# Redesigning a nanobody against a Terriglobia carrier domain-containing protein

The target is a carrier domain-containing protein from Terriglobia, possibly just one domain of it: MMEIAAELDEKIINIVSQGVSGRFKKTKITPETHLQKELGLDSIGILAMVFRFEELFSIDIAQLGVDINVAKLKTVSDVIQAARDILNKALLAKQA

The starting nanobody, numbered sequentially rather than by an antibody scheme, is: EVQLVESGGGLVQAGGSLRLSCVASGITFGLLFMAWYRQPPGNERDWVATIKLDGTKYADSVKGRFTVSRDNAKNTLYLQMNSLEPEDTATYYCWDVLLNIWGQGTLVTVSS

The predicted pose of the binder on its target:
Amino acid sequence: MMEIAAELDEKIINIVSQGVSGRFKKTKITPETHLQKELGLDSIGILAMVFRFEELFSIDIAQLGVDINVAKLKTVSDVIQAARDILNKALLAKQA
Amino acid sequence: EVQLVESGGGLVQAGGSLRLSCVASGITFGLLFMAWYRQPPGNERDWVATIKLDGTKYADSVKGRFTVSRDNAKNTLYLQMNSLEPEDTATYYCWDVLLNIWGQGTLVTVSS
């Protein structure tokens, strides 16, 4: 369980890092890192991050009807928690 | 503040057509990740269609009959519904997936 959670968090951090550009690429990414203020992610970057997440995990957020609000995602830890919630709902939908 | 307003619902005979509109006001992600859902009377909301930057996707029950389109100049999302069946009777909602904002819904009633 702990190894799976750490592997997931690493994959999510990697997705976040792929959206970072320019002078922000040198920023170390930790759970406390701010998406906009410290990584320069804007609306397009957030959109791209969501699409990479869907591709990596082969999920369809819109079809699942998962309630997310990306405007409330301020830090990397917020993204990690949102990703965990989405994947948990996807798992439960397959078991039903 | 973002608001979504659906319109175009009404009563239509089976086999008929309707076009629903969803007008967005405020700042959105450019209607780049939107969905249509419907809620039949007494039931939960069912996914109908998704429009993303790179394409559209439809529930099996509406494929070939419904088409989603977008007009960026009018900040409007459309759902063209053809060959309507009584089972399509529902309140139809548009949804901004990333902002988790729903419209108020527009009622479509398909009579036999």

All structures and binding effects here are model predictions, so experiments might show something different.

1. After L98I, the binder is predicted to hold the target more loosely than the starting design, our first incumbent. L98, in the binder's CDR3, rests against target L47, V50 and V70 and forms a backbone-to-backbone hydrogen bond with V70. Isoleucine keeps all of this, so the contacts don't explain the loss. Its branch sits closer to the backbone than leucine's and may fit this hydrophobic patch less comfortably.

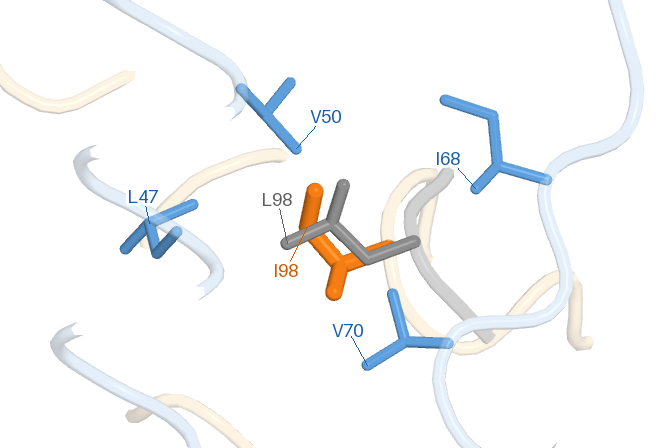
L98I beside target L47, V50, I68 and V70, with the old side chain in gray, the new one in orange and target residues in blue. Dashes in these pictures mark polar contacts in a single prediction; the text goes by what most predictions agree on, which may be fewer bonds.

2. If F33M is tested, it is expected to come out behind the incumbent. The ring of F33, in CDR1, lies across target L47, V50, F51, E54 and A62. Methionine keeps only F51, and binder K52 loses its own contact with that residue. A flexible chain seems a poor stand-in for a broad, flat ring here.

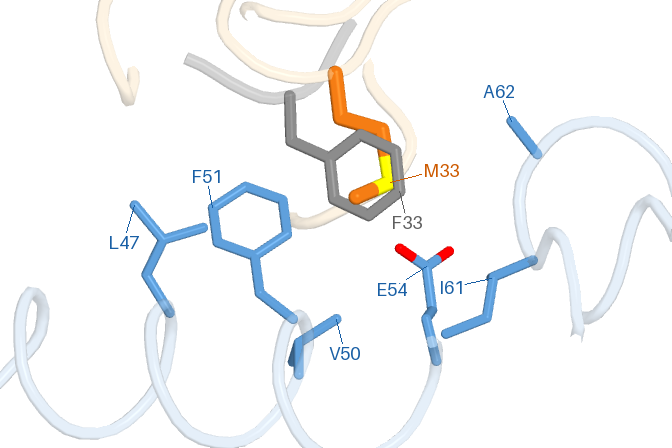
F33M with target L47, V50, F51, E54, I61 and A62.

3. With T50Y, predicted binding goes down sharply. The binder's T50, in CDR2, sits against target A62, and with tyrosine in its place the complex has no reliable modelled arrangement. The likely problem is space, since a large ring must fit where a small threonine already reaches the target.

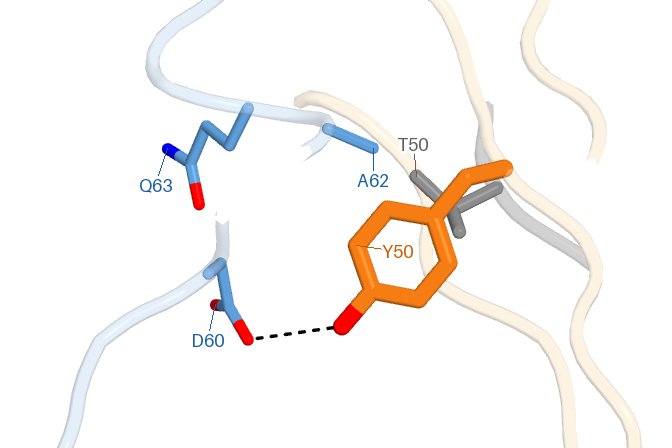
T50Y near target D60, A62 and Q63.

4. After V97G+L98P, the modelled grip is far weaker than the incumbent's. In CDR3, V97 touches target A62, while L98 supplies hydrophobic contact and the backbone bond to target V70. The candidate cannot be placed on the target with confidence. Glycine removes a side chain and proline removes a backbone NH, so either substitution could be responsible.

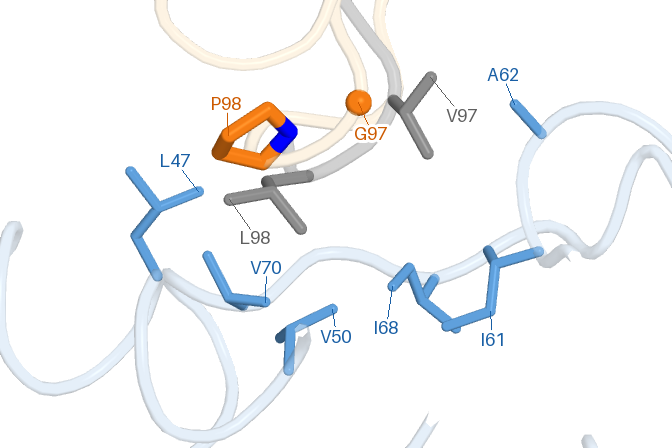
V97G+L98P laid onto the earlier design's pose, with target L47, V50, I61, A62, I68 and V70.

5. K57Y is expected to finish well behind the incumbent. K57, in the binder's CDR2, forms a salt bridge with D60 in a target loop. Tyrosine has no positive charge to offer that aspartate, and no dependable binding position emerges. This suggests that the charge pair helps anchor the binder.

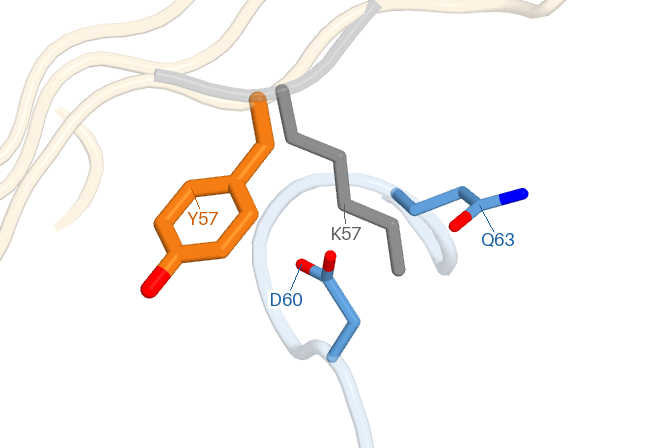
K57Y beside target D60 and Q63.

6. What happens to predicted binding with V97P is that it goes down. Proline still meets target A62, as valine does, but the neighboring binder residue L98 loses contact with target L47. Proline restricts the backbone, and it may shift CDR3 enough to pull that leucine out of place. The incumbent is still the starting design.

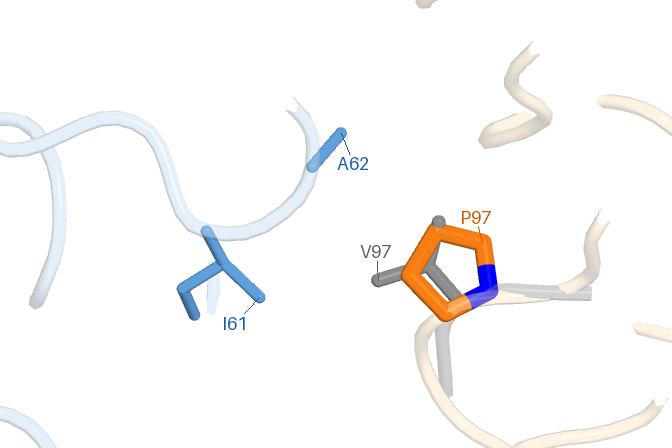
V97P next to target I61 and A62.

7. After L99T, the binder is predicted to hold on about as tightly as the incumbent. L99, in CDR3, only grazes target I68, N69 and A71, and threonine likewise brushes I68 and N69. Binder F29 gains a contact with target L47, to no clear benefit. Position 99 appears too peripheral for the loss of leucine to matter much, and the substitution is not kept.

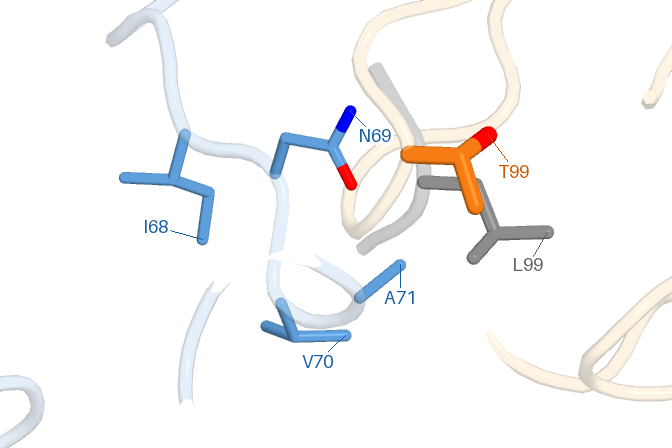
L99T with target I68, N69, V70 and A71.

8. G55S should come out ahead of the incumbent, according to the predictions. Neither glycine nor serine at this CDR2 position makes lasting contact with the target, but their neighbors change: binder L53 now leans on target F51, and binder K57 adds a hydrogen bond to target Q63. Serine allows fewer backbone shapes than glycine, so it may steady the loop in a useful conformation. This candidate becomes the incumbent, and later ones carry S55.

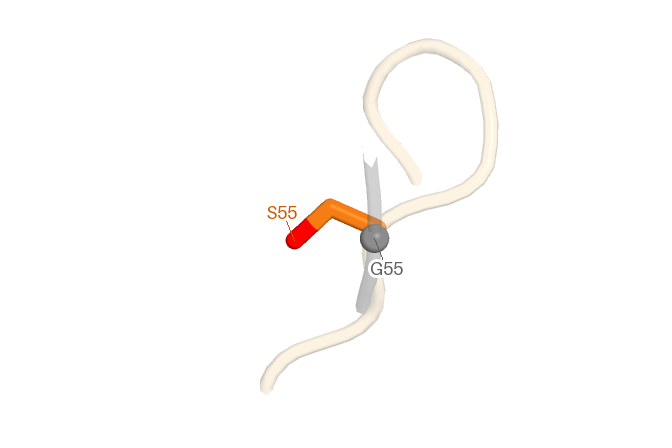
G55S, with no target residue close enough to be drawn.

9. With L99H, computed binding stays put. Histidine settles against target V70, where leucine only skims I68, N69 and A71. A new contact is not automatically a gain, and this one may be too exposed to add much. The incumbent keeps L99.

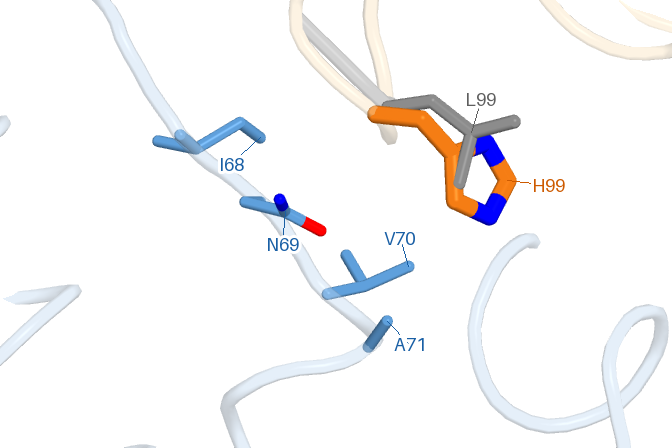
L99H alongside target I68, N69, V70 and A71.

10. After W95M+L99Q, the binder's predicted hold is looser than the incumbent's. W95, at the base of CDR3, covers target A62, G65 and V66, whereas methionine finds no stable contact. Binder F33 also loses target A62, and the binder's framework residue Y37 loses its hydrogen bonds to the backbone of target Q63 and G65. Glutamine at 99 stays marginal, brushing target I68 and N69. The pattern suggests that tryptophan supports the surrounding interface, although this pair cannot separate the two substitutions.

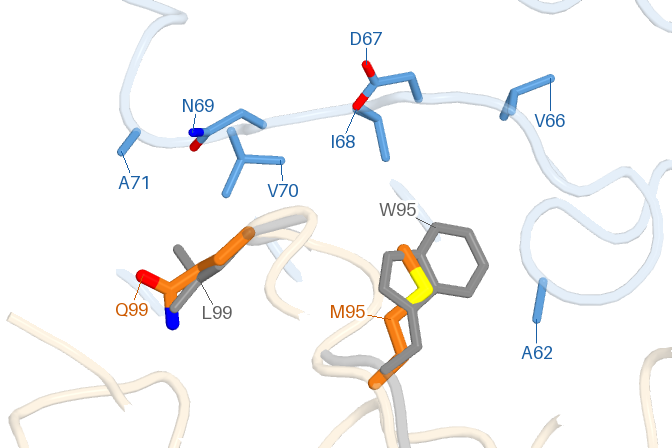
W95M+L99Q with target A62, V66, D67, I68, N69, V70 and A71.

11. If F33Q+K57G is tested, it is expected to trail the incumbent by a wide margin. It removes both the binder's ring against target F51, E54 and A62 and the lysine that engages target D60 and Q63. The modelled complex has no convincing arrangement. Both positions have already proved sensitive in the predictions, so the loss cannot be pinned on one.

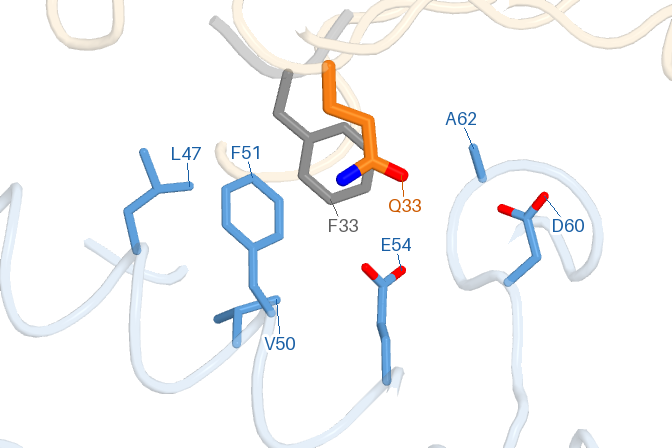
F33Q among target L47, V50, F51, E54, D60 and A62.

12. With K52D+L99F, predicted binding drops steeply. K52, in the binder's CDR2, lies against target F51 and forms a salt bridge with target E54, while L99 makes only glancing contact. No trustworthy placement is found for the candidate. Aspartate would put a negative charge near the glutamate, a plausible source of repulsion, but the new phenylalanine may contribute too.

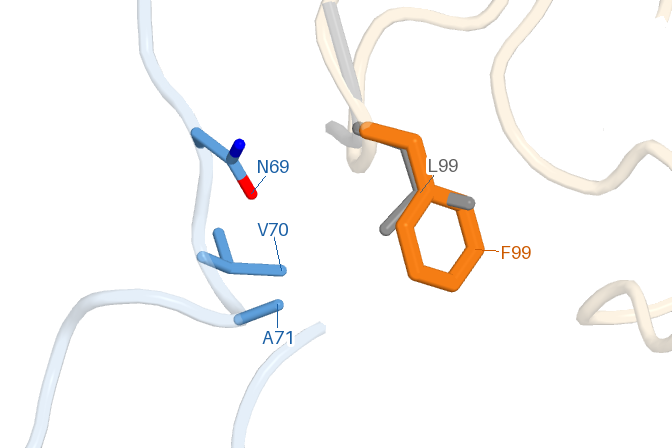
L99F laid onto the earlier design's pose, near target N69, V70 and A71.

13. After L99V+N100Q, the binder is predicted to hold on much more loosely than the incumbent. Valine at 99 has no consistent contact with the target. In the incumbent, CDR3 residue N100 rests against target D67. The longer glutamine touches D67, I68 and N69, and hydrogen bonds to D67 and the backbone of I68. The interface looks richer, so the contacts do not account for the result.

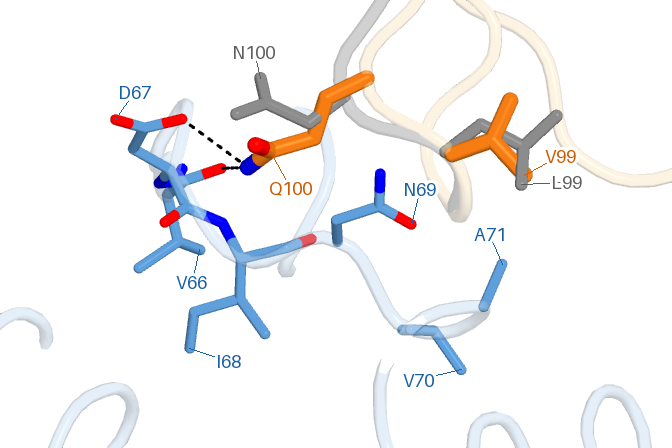
L99V+N100Q with target V66, D67, I68, N69, V70 and A71.

14. N100Y is expected to land far behind the incumbent. Tyrosine keeps the contact with target D67 and adds N69, but over in CDR2, binder K57 loses its hydrogen bond to target Q63. With only one substitution, the loss can be traced to position 100. Extra bulk against this target loop may nudge the whole binder out of its preferred seat.

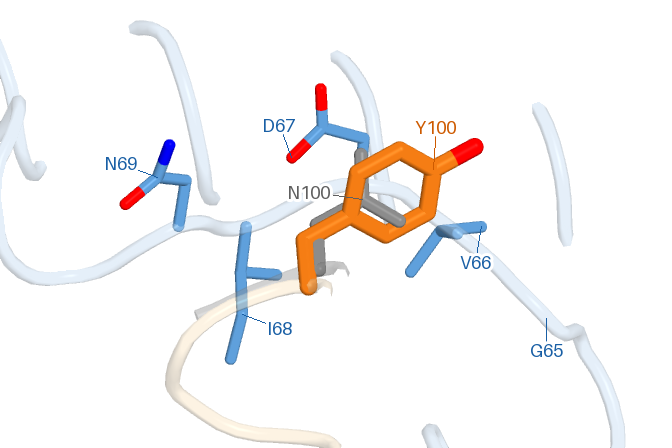
N100Y beside the target loop of G65, V66, D67, I68 and N69.

15. What happens to computed binding with A35W+W95R is that it falls a long way. A35, at the end of the binder's CDR1, just reaches target A62, and W95 covers target A62, G65 and V66. The candidate yields no credible bound structure. Crowding from the new tryptophan and a charge against an uncharged surface are both possible causes.

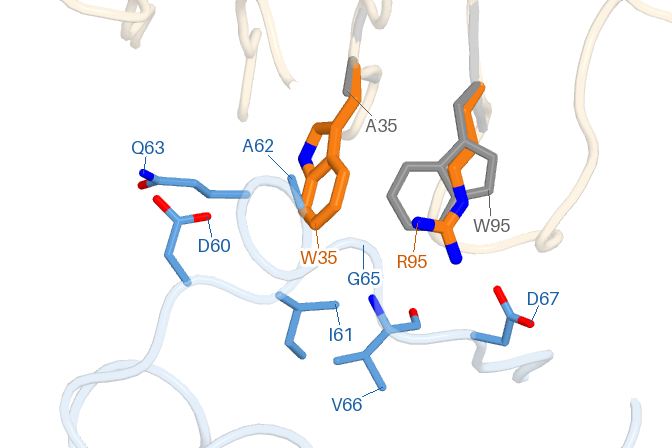
A35W+W95R laid onto the earlier design's pose, with target D60, I61, A62, Q63, G65, V66 and D67.

16. After T28I+F33M, the modelled hold is weaker than the incumbent's. T28, in CDR1, is in faint contact with target S43, and isoleucine makes no persistent contact. Methionine at 33 merely skims target L47, V50, F51, E54, I61 and A62, giving up the ring's firm contact with F51, E54 and A62. This agrees with F33M alone, though a cost from T28I cannot be excluded.

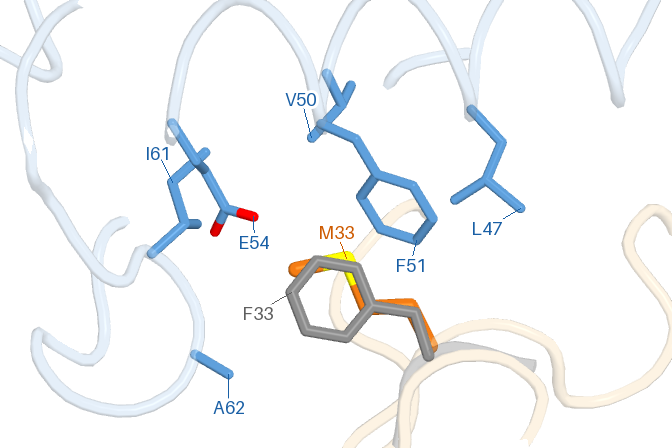
F33M surrounded by target L47, V50, F51, E54, I61 and A62.

17. If L99F+N100I is tested, the prediction puts it far behind the incumbent. Phenylalanine presses on target V70 and A71, and isoleucine spreads over target D67, I68 and N69. Meanwhile binder F29, in CDR1, loses its contact with V70. The phenylalanine may be displacing it, or isoleucine may suit the polar target loop poorly. Once again, more contact from this part of CDR3 accompanies a worse prediction.

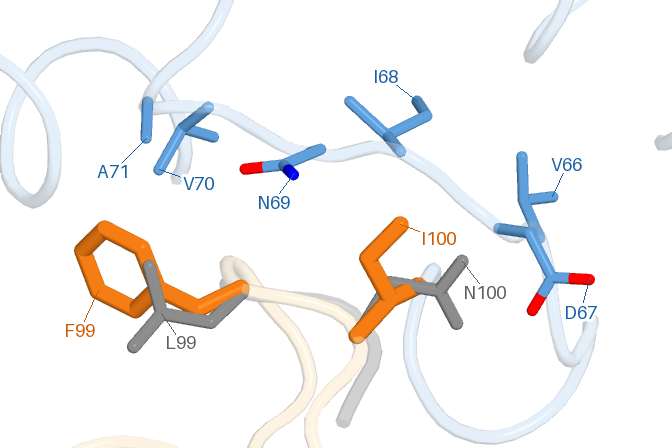
L99F+N100I with target V66, D67, I68, N69, V70 and A71.

18. With T28G, predicted binding is essentially unchanged. Glycine gives up threonine's light touch on target S43 and gains nothing in return. The side chain at binder position 28 seems to contribute little, and the incumbent stays as it is.

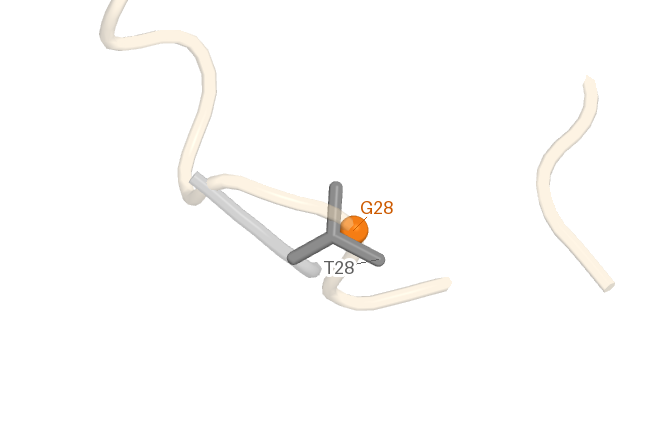
T28G, with no target residue near enough to appear.

19. After T28G+F33Y, the binder is predicted to hold the target more tightly than the incumbent does. Glycine at 28 grazes target S43, much as threonine does. Tyrosine at 33 preserves the ring's contacts with target F51, E54 and A62, and adds hydrogen bonds to E54 and the backbone of A62. Since T28G alone makes no clear difference, the gain probably comes from tyrosine, whose hydroxyl offers a polar partner without sacrificing the ring. Both substitutions are kept.

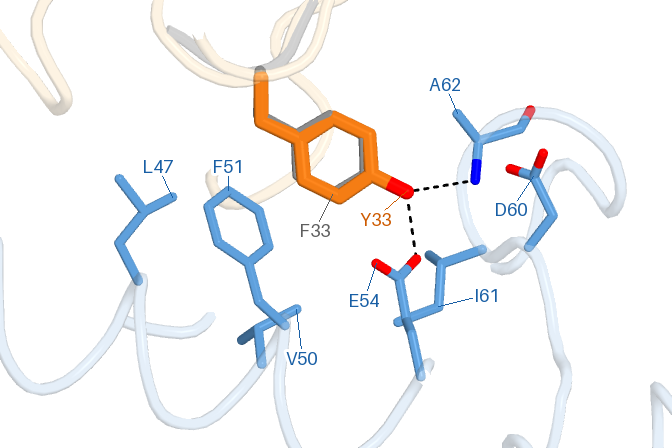
F33Y with target L47, V50, F51, E54, D60, I61 and A62.

The best design overall carries T28G+F33Y+G55S. It is predicted to bind far better than the starting nanobody, with moderate confidence in the modelled interface. Its sequence is: EVQLVESGGGLVQAGGSLRLSCVASGIGFGLLYMAWYRQPPGNERDWVATIKLDSTKYADSVKGRFTVSRDNAKNTLYLQMNSLEPEDTATYYCWDVLLNIWGQGTLVTVSS

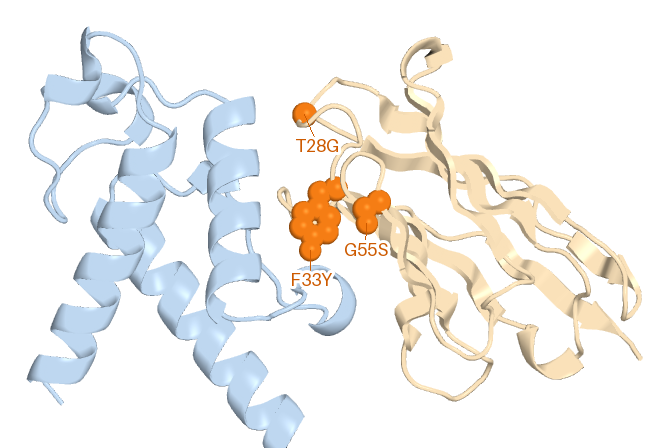
The final complex, with the target in pale blue, the binder in pale orange and the side chains that differ from the start as orange spheres.

So what does this target want? The predictions favor a binder that covers the helical face containing target L47, V50 and F51, along with nearby V70, using hydrophobic side chains. Binder F29, L32, L53 and L98 do that work, and at 98 leucine is preferred even to isoleucine. Position 33 favors an aromatic ring, best of all a tyrosine that can hydrogen bond to target E54 and the backbone of A62.

Around target A62, the predictions favor keeping the close fit of binder T50, W95 and V97, with the framework's Y37 bonding to the target backbone and its W47 resting on target Q63. They also favor positive charges at binder 52 and 57, opposite target E54 and D60. Serine at binder 55 appears to help indirectly, through the shape of CDR2.

Binder positions 28 and 99 tolerate the single substitutions tried, without gaining from them. The changes to avoid, on these predictions, are a bulky ring at binder 50, proline at 97, loss of the rings at 33 or 95, and removal of either lysine. Position 100 is best left as asparagine, since every candidate that replaces it is predicted to bind much worse, even while touching more of the target there.